# Redesigning a minibinder against a DUF3240 domain-containing protein

The target is a DUF3240 domain-containing protein from Emcibacteraceae.

Target sequence: MSLCLLTVITPVTLEDTFVDWLMDHSQIDGFTSIPVSGHGASESRMTLAERVSARSRRVMFQLHLEQAAAEQVLADIKSGFAGTDLHYVLSPILEAGHLEQND

Starting binder: MHLSEEEIRRVARAAAEIASFVLGERWRLVRVEGVEEEGRTVKVSMRMRSDSGQVVEANAMVRRENGELKIKNLRIEFEN

Modelled complex:
Amino acid sequence: MSLCLLTVITPVTLEDTFVDWLMDHSQIDGFTSIPVSGHGASESRMTLAERVSARSRRVMFQLHLEQAAAEQVLADIKSGFAGTDLHYVLSPILEAGHLEQND
Amino acid sequence: MHLSEEEIRRVARAAAEIASFVLGERWRLVRVEGVEEEGRTVKVSMRMRSDSGQVVEANAMVRRENGELKIKNLRIEFEN
């Protein structure tokens, strides 16, 4: 049994559509989303003003899934959102924990 | 769908645990700010505070699946 982190970054304009799609996918137990500012993976030159303007508003989605589910979800995303400006990373989780747990 | 007051408190505490896991810092519930019920989904809005003193607004979208409450989405919004 292997856990994975599937991270998807969408333009804010796709946020609601993507949330609805994730909410109805049978293999997704839950996900977290965080509005973020994107400072140009495609930008080779940015001024300070451009960085603080948050010109490229995005939403980062994080899904913690068993590996088989993560692969299926990613395949479904590739099929359902082909041609959209979505970026993804699929990462194995080698270990997760919290060091201050006292119970 | 309707949540009892106890169920709302459980959702908010679970949301703080999720936020703590995702953000890598301990987050605690400050208060529940609102509950909106729409069809199969209940949206619970809340304020949370980190040990470093940062405050965020969070929205949990909750559904009941197989008799259990599930947080399907936790949206965490930082100010600034």
């Amino acid at each position: 049994m292997s856990l994975c982190l599937l991270t998807v970054i969408t333009p804010v304009t796709l946020e609601d559509t993507f949330v609805d799609w994730l909410m109805d996918h049978s293999q997704i137990d839950g996900f977290t989303s965080i509005p973020v500012s994107g400072h140009g993976a495609s930008e080779s030159r940015m001024t300070l003003a451009e960085r603080v303007s948050a010109r490229s508003r995005r939403v980062m989605f994080q899904l913690h899934l068993e590996q088989a589910a993560a692969e299926q979800v990613l395949a479904d995303i590739k099929s359902g959102f082909a041609g959209t400006d979505l970026h993804y990373v699929l990462s194995p989780i080698l270990e997760a924990g919290h060091l201050e747990q006292n119970d | 769908m309707h949540l009892s007051e106890e169920e709302i408190r459980r959702v908010a505490r679970a949301a703080a645990e999720i936020a703590s896991f995702v953000l890598g810092e301990r987050w605690r519930l400050v208060r529940v700010e609102g509950v909106e019920e729409e069809g199969r989904t209940v949206k619970v809005s809340m304020r949370m505070r980190s040990d470093s003193g940062q405050v965020v607004e969070a929205n949990a979208m909750v559904r009941r699946e197989n008799g259990e409450l599930k947080i399907k989405n936790l949206r965490i919004e930082f100010e600034n």

Every structure and every change in binding described here is a computational model's prediction; none of it was observed in an experiment.

## 1. F21L and R75N

The starting design was the first incumbent. In its first helix, binder F21 lay against target H64. In its last strand, binder R75 formed a salt bridge with target E15 and rested on P35. This mutant shortened the first side chain to leucine and replaced the second with neutral asparagine.

The modelled interaction got much weaker, and the incumbent stayed. The model no longer settled on a trustworthy placement, so no new contacts can be read. Asparagine cannot replace arginine's charge opposite E15, which probably contributed, though F21L changed at the same time.

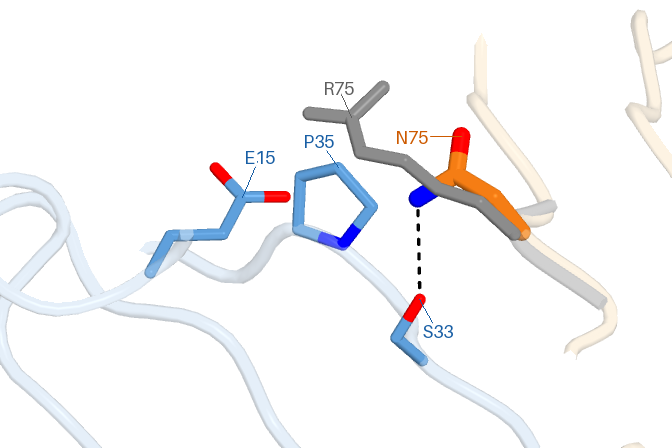
Close-up of R75N, with the old side chain in gray, the new one in orange and target residues E15, S33 and P35 in blue. In every panel, a dashed line is a polar contact in that particular model; the discussion ignores those that don't recur across predictions.

## 2. R63E and I76Q

Binder R63, in the third strand, paired with target D24, covered M23 and hydrogen-bonded to M23's backbone through its side chain. I76, in the last strand, sat against T32 and shared a backbone-to-backbone hydrogen bond with S33. The edits reversed the charge at 63 and put a polar side chain at 76.

This mutant was predicted to bind far more weakly, so it was dropped. Its placement was too uncertain to show what replaced the old contacts. A glutamate at 63 would face the like charge of D24, a likely part of the problem, but the two edits cannot be separated.

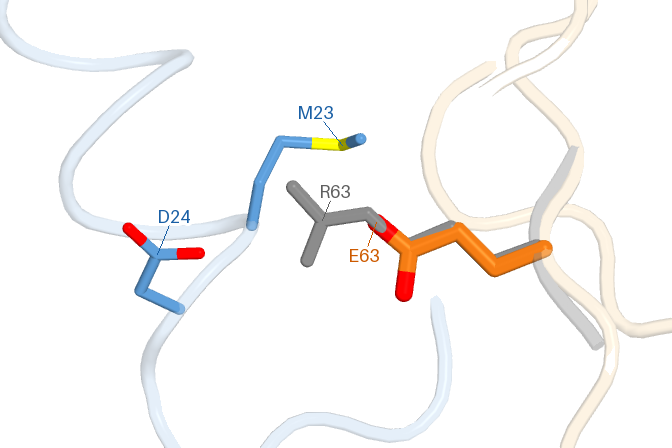
Close-up of R63E, laid onto the earlier design's pose, with target residues M23 and D24.

## 3. K70L and R75K

Both edits fell in the last strand. Binder K70 made a salt bridge with target D29, while R75 held E15 and leaned on P35. K70L removed a positive charge; R75K kept one on a different side chain.

Computed binding fell sharply again, and the incumbent was unchanged. With no reliable pose, the new contacts are unknown. Leucine cannot pair with D29, which may explain some of the loss; how much R75K added is unclear.

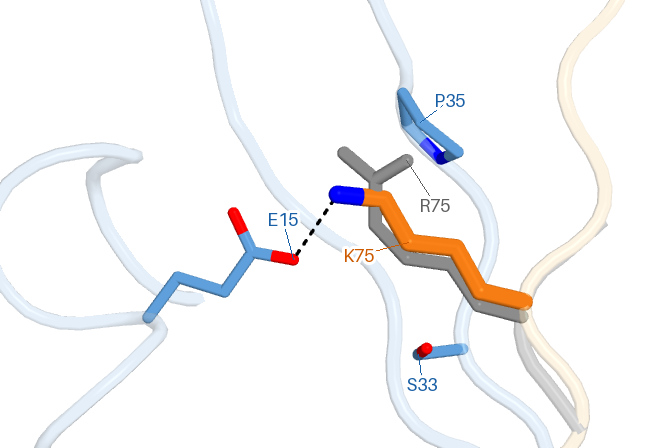
Close-up of R75K, with target residues E15, S33 and P35.

## 4. N73H

Binder N73, also in the last strand, touched target F31, and its side chain hydrogen-bonded to F31's backbone and to S33. The single edit here made it histidine.

The modelled interaction got stronger, and N73H became part of the incumbent. Histidine kept a hydrogen bond to S33 and now lay against V19, F31 and S33, although the bond to F31's backbone was gone. Its larger, aromatic side chain probably suits this partly greasy patch better than asparagine did.

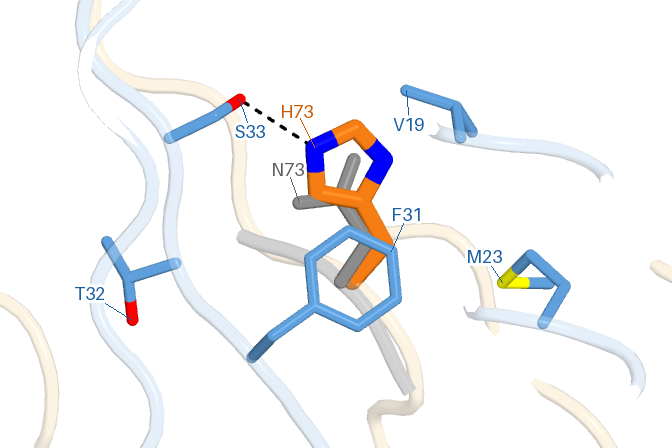
Close-up of N73H, with target residues V19, M23, F31, T32 and S33.

## 5. A14V

Binder A14, in the first helix, had no lasting contact with the target. The edit added a little bulk there.

Predicted binding hardly moved, and the incumbent stayed. V14 did not reach the target either, which fits the lack of effect.

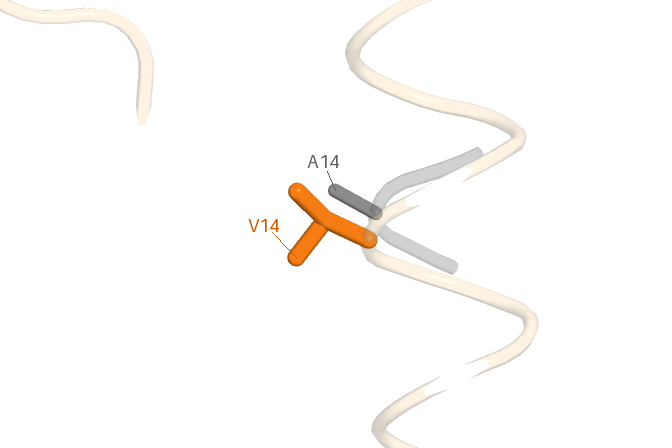
Close-up of A14V, where no target residue is close enough to be drawn.

## 6. F21E and V42S

Position 21 came up again, this time with an acidic replacement for the phenylalanine that lay against target H64. The second edit swapped V42, in the second strand and away from the target, for serine.

This mutant was predicted to bind more tightly and became the incumbent, carrying both edits along with N73H. Yet E21 made no steady contact, and neither did S42. The contacts therefore don't explain the gain, and it cannot be assigned to either edit.

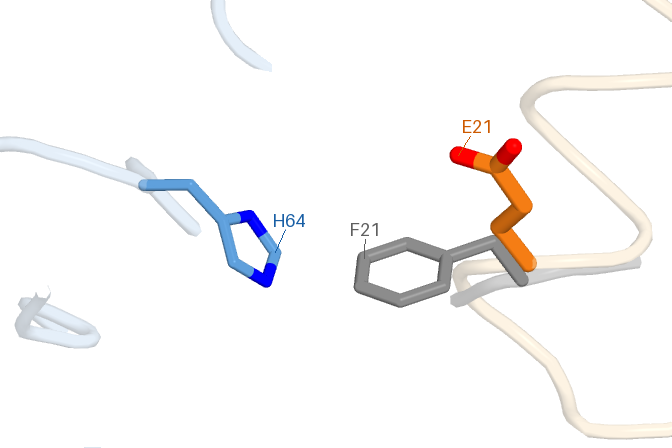
Close-up of F21E, with target residue H64.

## 7. R13E and E38L

Binder R13, in the first helix, and E38, in the first strand, both stood clear of the target. One edit reversed a charge; the other replaced a charge with a greasy side chain.

The model saw no real difference in binding, so neither edit was kept. Both new side chains remained out of reach. Elsewhere, binder E77 lost its contact with target P35, evidently at little predicted cost.

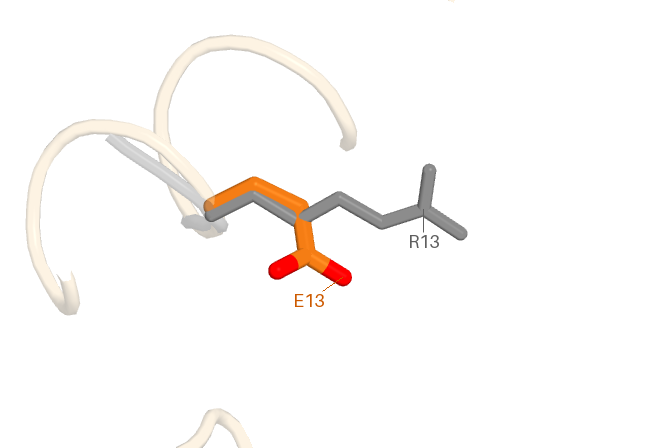
Close-up of R13E, where no target residue is close enough to be drawn.

## 8. A16V and E37L

These edits also lay off the interface: A16 in the first helix and E37 in the first strand. Neither touched the target.

Computed binding was essentially level with the incumbent, which was retained. V16 and L37 made no steady contacts, in keeping with that result.

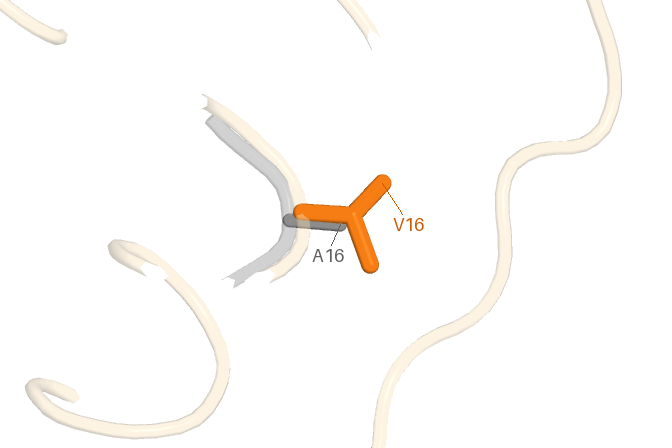
Close-up of A16V, where no target residue is close enough to be drawn.

## 9. L74P and F78I

Binder L74 joined the last strand to the target through backbone hydrogen bonds with F31 and S33. Farther along, F78 rested against I34. The edits introduced proline at 74 and a smaller, non-aromatic side chain at 78.

The modelled interaction became far weaker, and the mutant was set aside. No dependable pose emerged. Proline is poorly suited to a strand that pairs through its backbone, so L74P is a plausible culprit, but F78I was not tested apart from it.

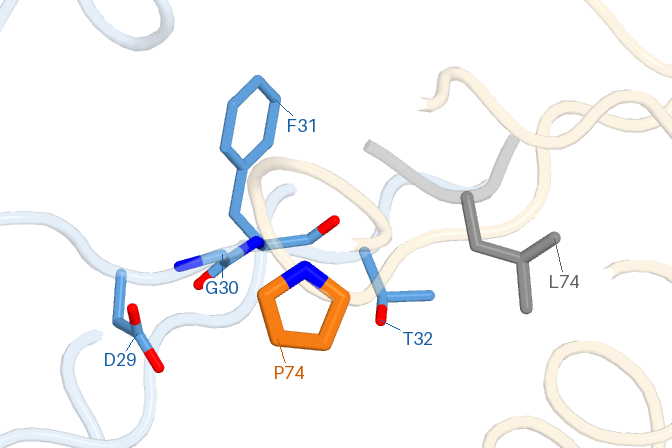
Close-up of L74P, laid onto the earlier design's pose, with target residues D29, G30, F31 and T32.

## 10. R26K

Binder R26, in a loop, made only a glancing contact with target E100. The edit preserved its positive charge on a different side chain.

Predicted binding stayed about where it was, as did the incumbent. K26 had no steady contact with the target. Since the original contact was so slight, losing it probably mattered little.

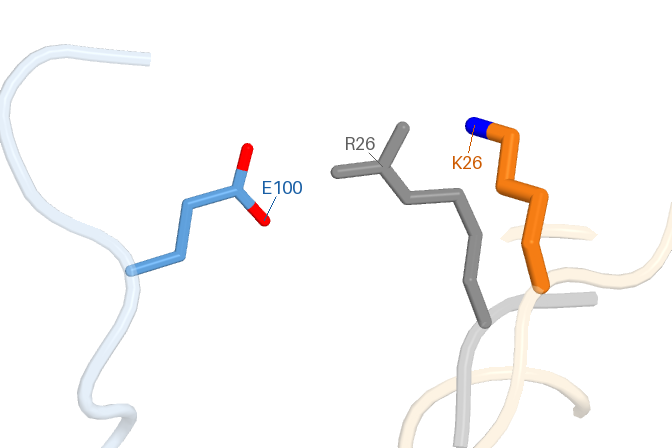
Close-up of R26K, with target residue E100.

## 11. E38L and E79L

E38L returned, now paired with an edit at E79, in the loop after the last strand. Neither glutamate touched the target, and both were changed to leucine.

This mutant was expected to bind more tightly than the incumbent and replaced it, with both leucines carried forward. Still, L38 and L79 made no steady contact, so the interface offers no explanation. E38L had made little difference alongside R13E, but that does not show that E79L deserves the credit here.

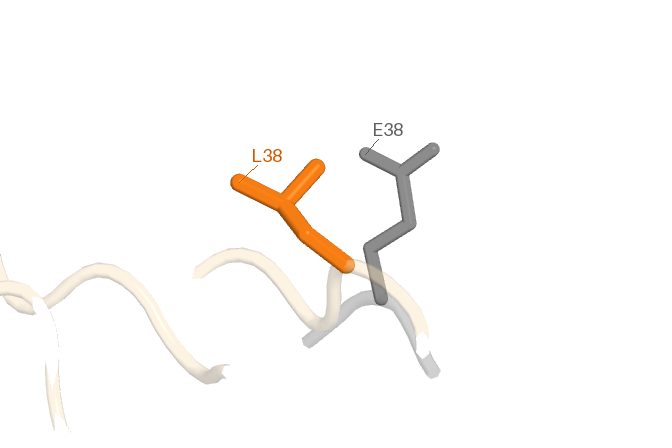
Close-up of E38L, where no target residue is close enough to be drawn.

## 12. I71F and R75N

Binder I71, in the last strand, only brushed target D29 and G30. R75 still paired with E15 and leaned on P35. The edits brought a bulky aromatic to 71 and asparagine back to 75.

Computed binding dropped steeply, leaving the incumbent in place. The pose was again unreliable. Losing the charge opposite E15 is a reasonable suspect, as it was when R75N accompanied F21L, but I71F may have contributed.

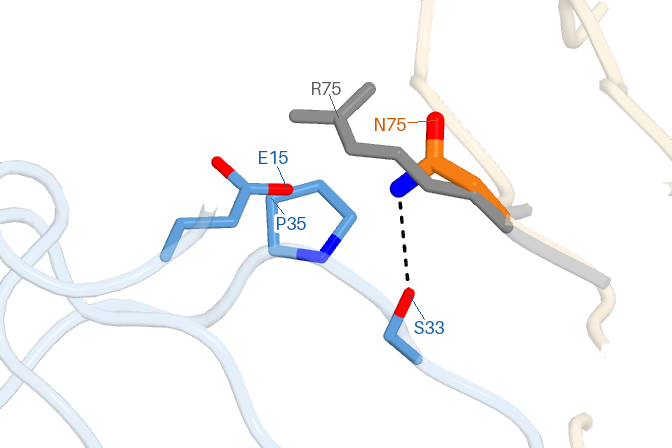
Close-up of R75N, with target residues E15, S33 and P35.

## 13. K72L

Binder K72, in the last strand, did several jobs. Its side chain covered target M23 and hydrogen-bonded to the backbones of I28 and D29, while its own backbone bonded with F31's. This lone edit replaced it with leucine.

The mutant was predicted to bind more weakly and was not kept. L72 still covered M23 and kept the backbone bond to F31, but the side-chain bonds to I28 and D29 disappeared. Leucine can supply greasy contact but not hydrogen bonds, which probably accounts for the loss.

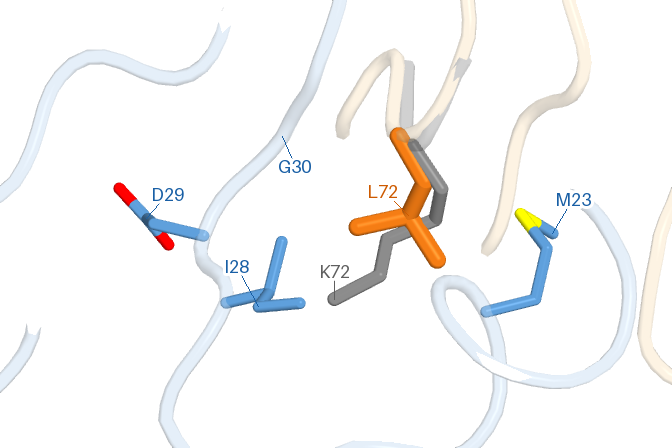
Close-up of K72L, with target residues M23, I28, D29 and G30.

## 14. K70R and L74V

Both edits were conservative. K70 lay against target D29 and formed a salt bridge with it; L74 supplied backbone hydrogen bonds to F31 and S33.

Even so, the modelled interaction got weaker, and the incumbent held. R70 kept the salt bridge but lost the closer contact with D29, while V74 kept both backbone bonds. Nearby, K72 lost its hydrogen bond to I28's backbone. These small losses may explain the result, without showing which edit caused them.

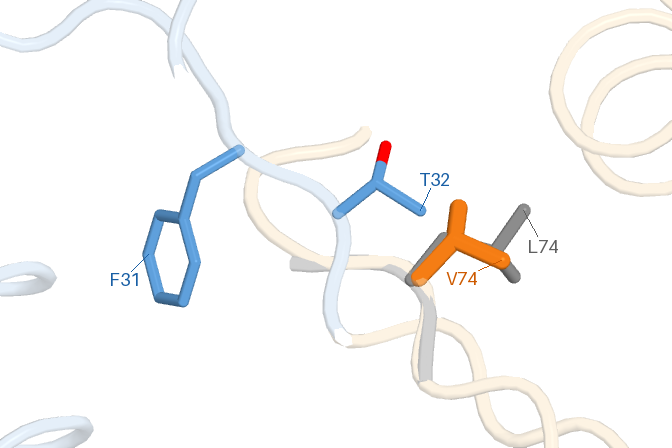
Close-up of L74V, with target residues F31 and T32.

## 15. M48L and Q54E

M48, in the second strand, and Q54, in the third, were both remote from the target. One edit exchanged similar greasy side chains; the other added a negative charge.

No meaningful change in binding was predicted, and the incumbent was kept. Neither L48 nor E54 reached the target, consistent with their small effect.

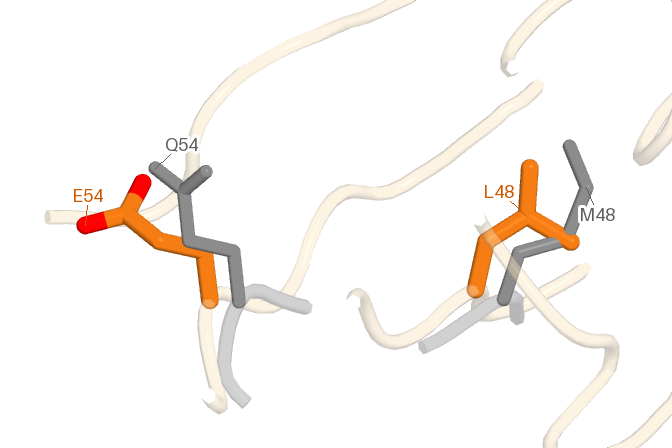
Close-up of M48L and Q54E, where no target residue is close enough to be drawn.

## 16. R63Q and I76A

Two earlier positions returned with different replacements. R63 still bridged to target D24 and engaged M23; I76 still covered T32 and bonded to S33 through its backbone. The edits removed the charge at 63 and most of the side chain at 76.

This mutant was predicted to bind more weakly, so the incumbent survived. Q63 only grazed M23, and A76 kept its backbone bond but lost T32. Binder M61 also came away from M23, and K72 lost its bond to I28's backbone, although L23 gained contact with I34. The lost charge and greasy bulk probably both mattered, but their shares are unknown.

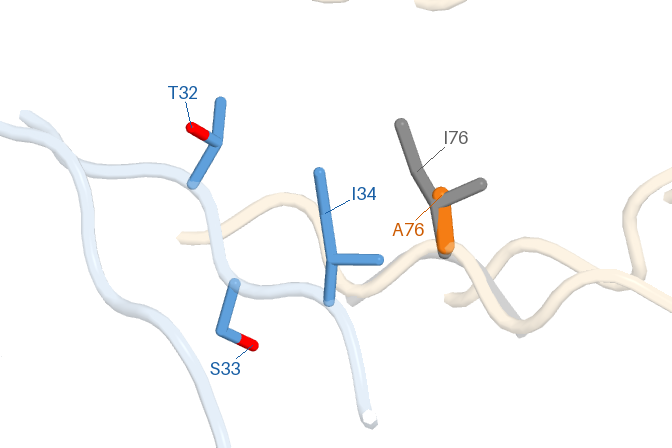
Close-up of I76A, with target residues T32, S33 and I34.

## 17. H73V and E77L

The histidine introduced earlier lay against target V19 and F31 and hydrogen-bonded to S33. E77, at the far end of the same strand, touched P35. Both were replaced by greasy side chains.

Predicted binding weakened greatly, and neither edit was retained. The model gave no pose firm enough to interpret. Valine cannot make histidine's side-chain hydrogen bond to S33, a likely handicap, though E77L clouds the comparison.

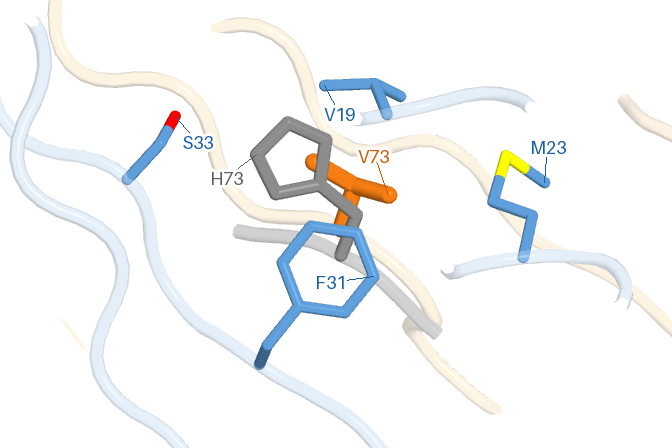
Close-up of H73V, with target residues V19, M23, F31 and S33.

## 18. V22Q and H73M

Binder V22, in the first helix, sat against target T32. It became polar glutamine, while H73 became methionine, long and greasy but unable to copy histidine's hydrogen bond.

The modelled interaction was much weaker, and the incumbent remained. M73 still covered V19 and F31 but lost S33; Q22 made only light contact with T32, Q62 and H64. Greasy contact at 73 was evidently not enough to rescue this pair, though V22Q may share the blame.

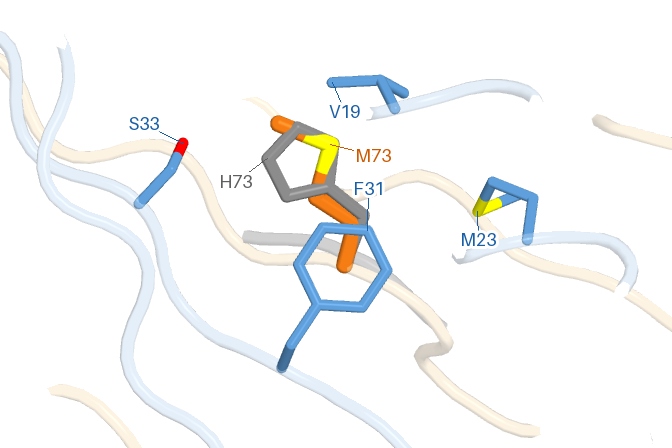
Close-up of H73M, with target residues V19, M23, F31 and S33.

## 19. M61Y and K72E

Binder M61, in the third strand, rested on target M23, beside K72 with its contacts to M23, I28, D29 and F31. The edits placed a bulkier aromatic at 61 and reversed the charge at 72.

The mutant was predicted to bind far more weakly and was rejected. Its pose was not reliable enough to reveal new contacts. A negative charge at 72 would sit near acidic D29, which probably hurt, but M61Y cannot be ruled out as a cause.

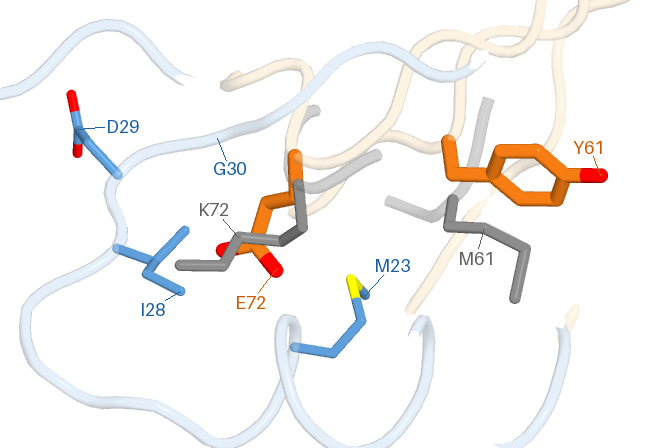
Close-up of K72E and M61Y, with target residues M23, I28, D29 and G30.

## The final design

The overall best was the mutant from trial 11, which carries F21E, E38L, V42S, N73H and E79L. It is predicted to bind far more tightly than the starting design.

Final binder: MHLSEEEIRRVARAAAEIASEVLGERWRLVRVEGVEELGRTSKVSMRMRSDSGQVVEANAMVRRENGELKIKHLRIEFLN

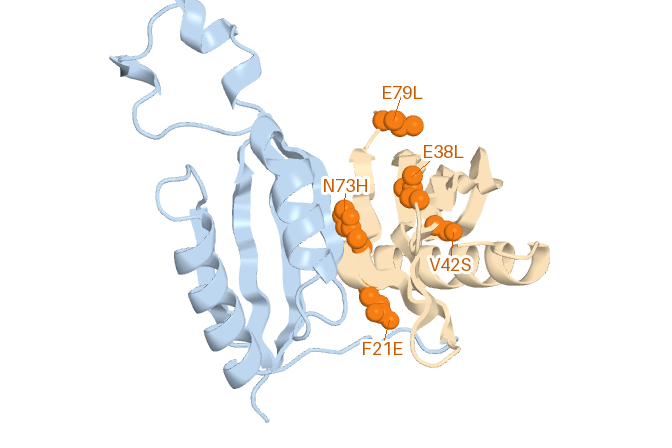
The whole final complex, with the target in pale blue, the binder in pale orange and the side chains that differ from the start as orange spheres.

## What this target wants from a binder

The predictions favor a last strand, roughly residues 70 to 78, that runs along target residues F31 to P35 and pairs through its backbone at 72, 74 and 76. Proline at 74 is best avoided, although it was tested only together with F78I.

Around that strand, the target offers acidic partners. The predictions favor lysine at 70 near D29, and arginine at 63 and 75 near D24 and E15. Every replacement tried at these positions came with a predicted loss, even those that kept the charge, but always alongside another edit. Position 72 gives a clearer lesson: leucine alone weakened predicted binding, so lysine's hydrogen bonds seem to matter as well as its greasy contact.

At 73, histidine is favored. It improved on asparagine by itself, and it combines contact with V19 and F31 with a hydrogen bond to S33. Valine and methionine fared badly there, each with a companion edit.

Greasy side chains appear to suit 22, 61, 76 and 78, where they cover T32, M23 and I34. Polar or smaller replacements at 22, 76 and 78, and the bulkier tyrosine at 61, all belonged to losing pairs, so this advice is tentative.

Away from the interface, many edits changed little. The gains that came with F21E and V42S, and later with E38L and E79L, are worth keeping, but the contacts do not explain them, so they make poor general rules.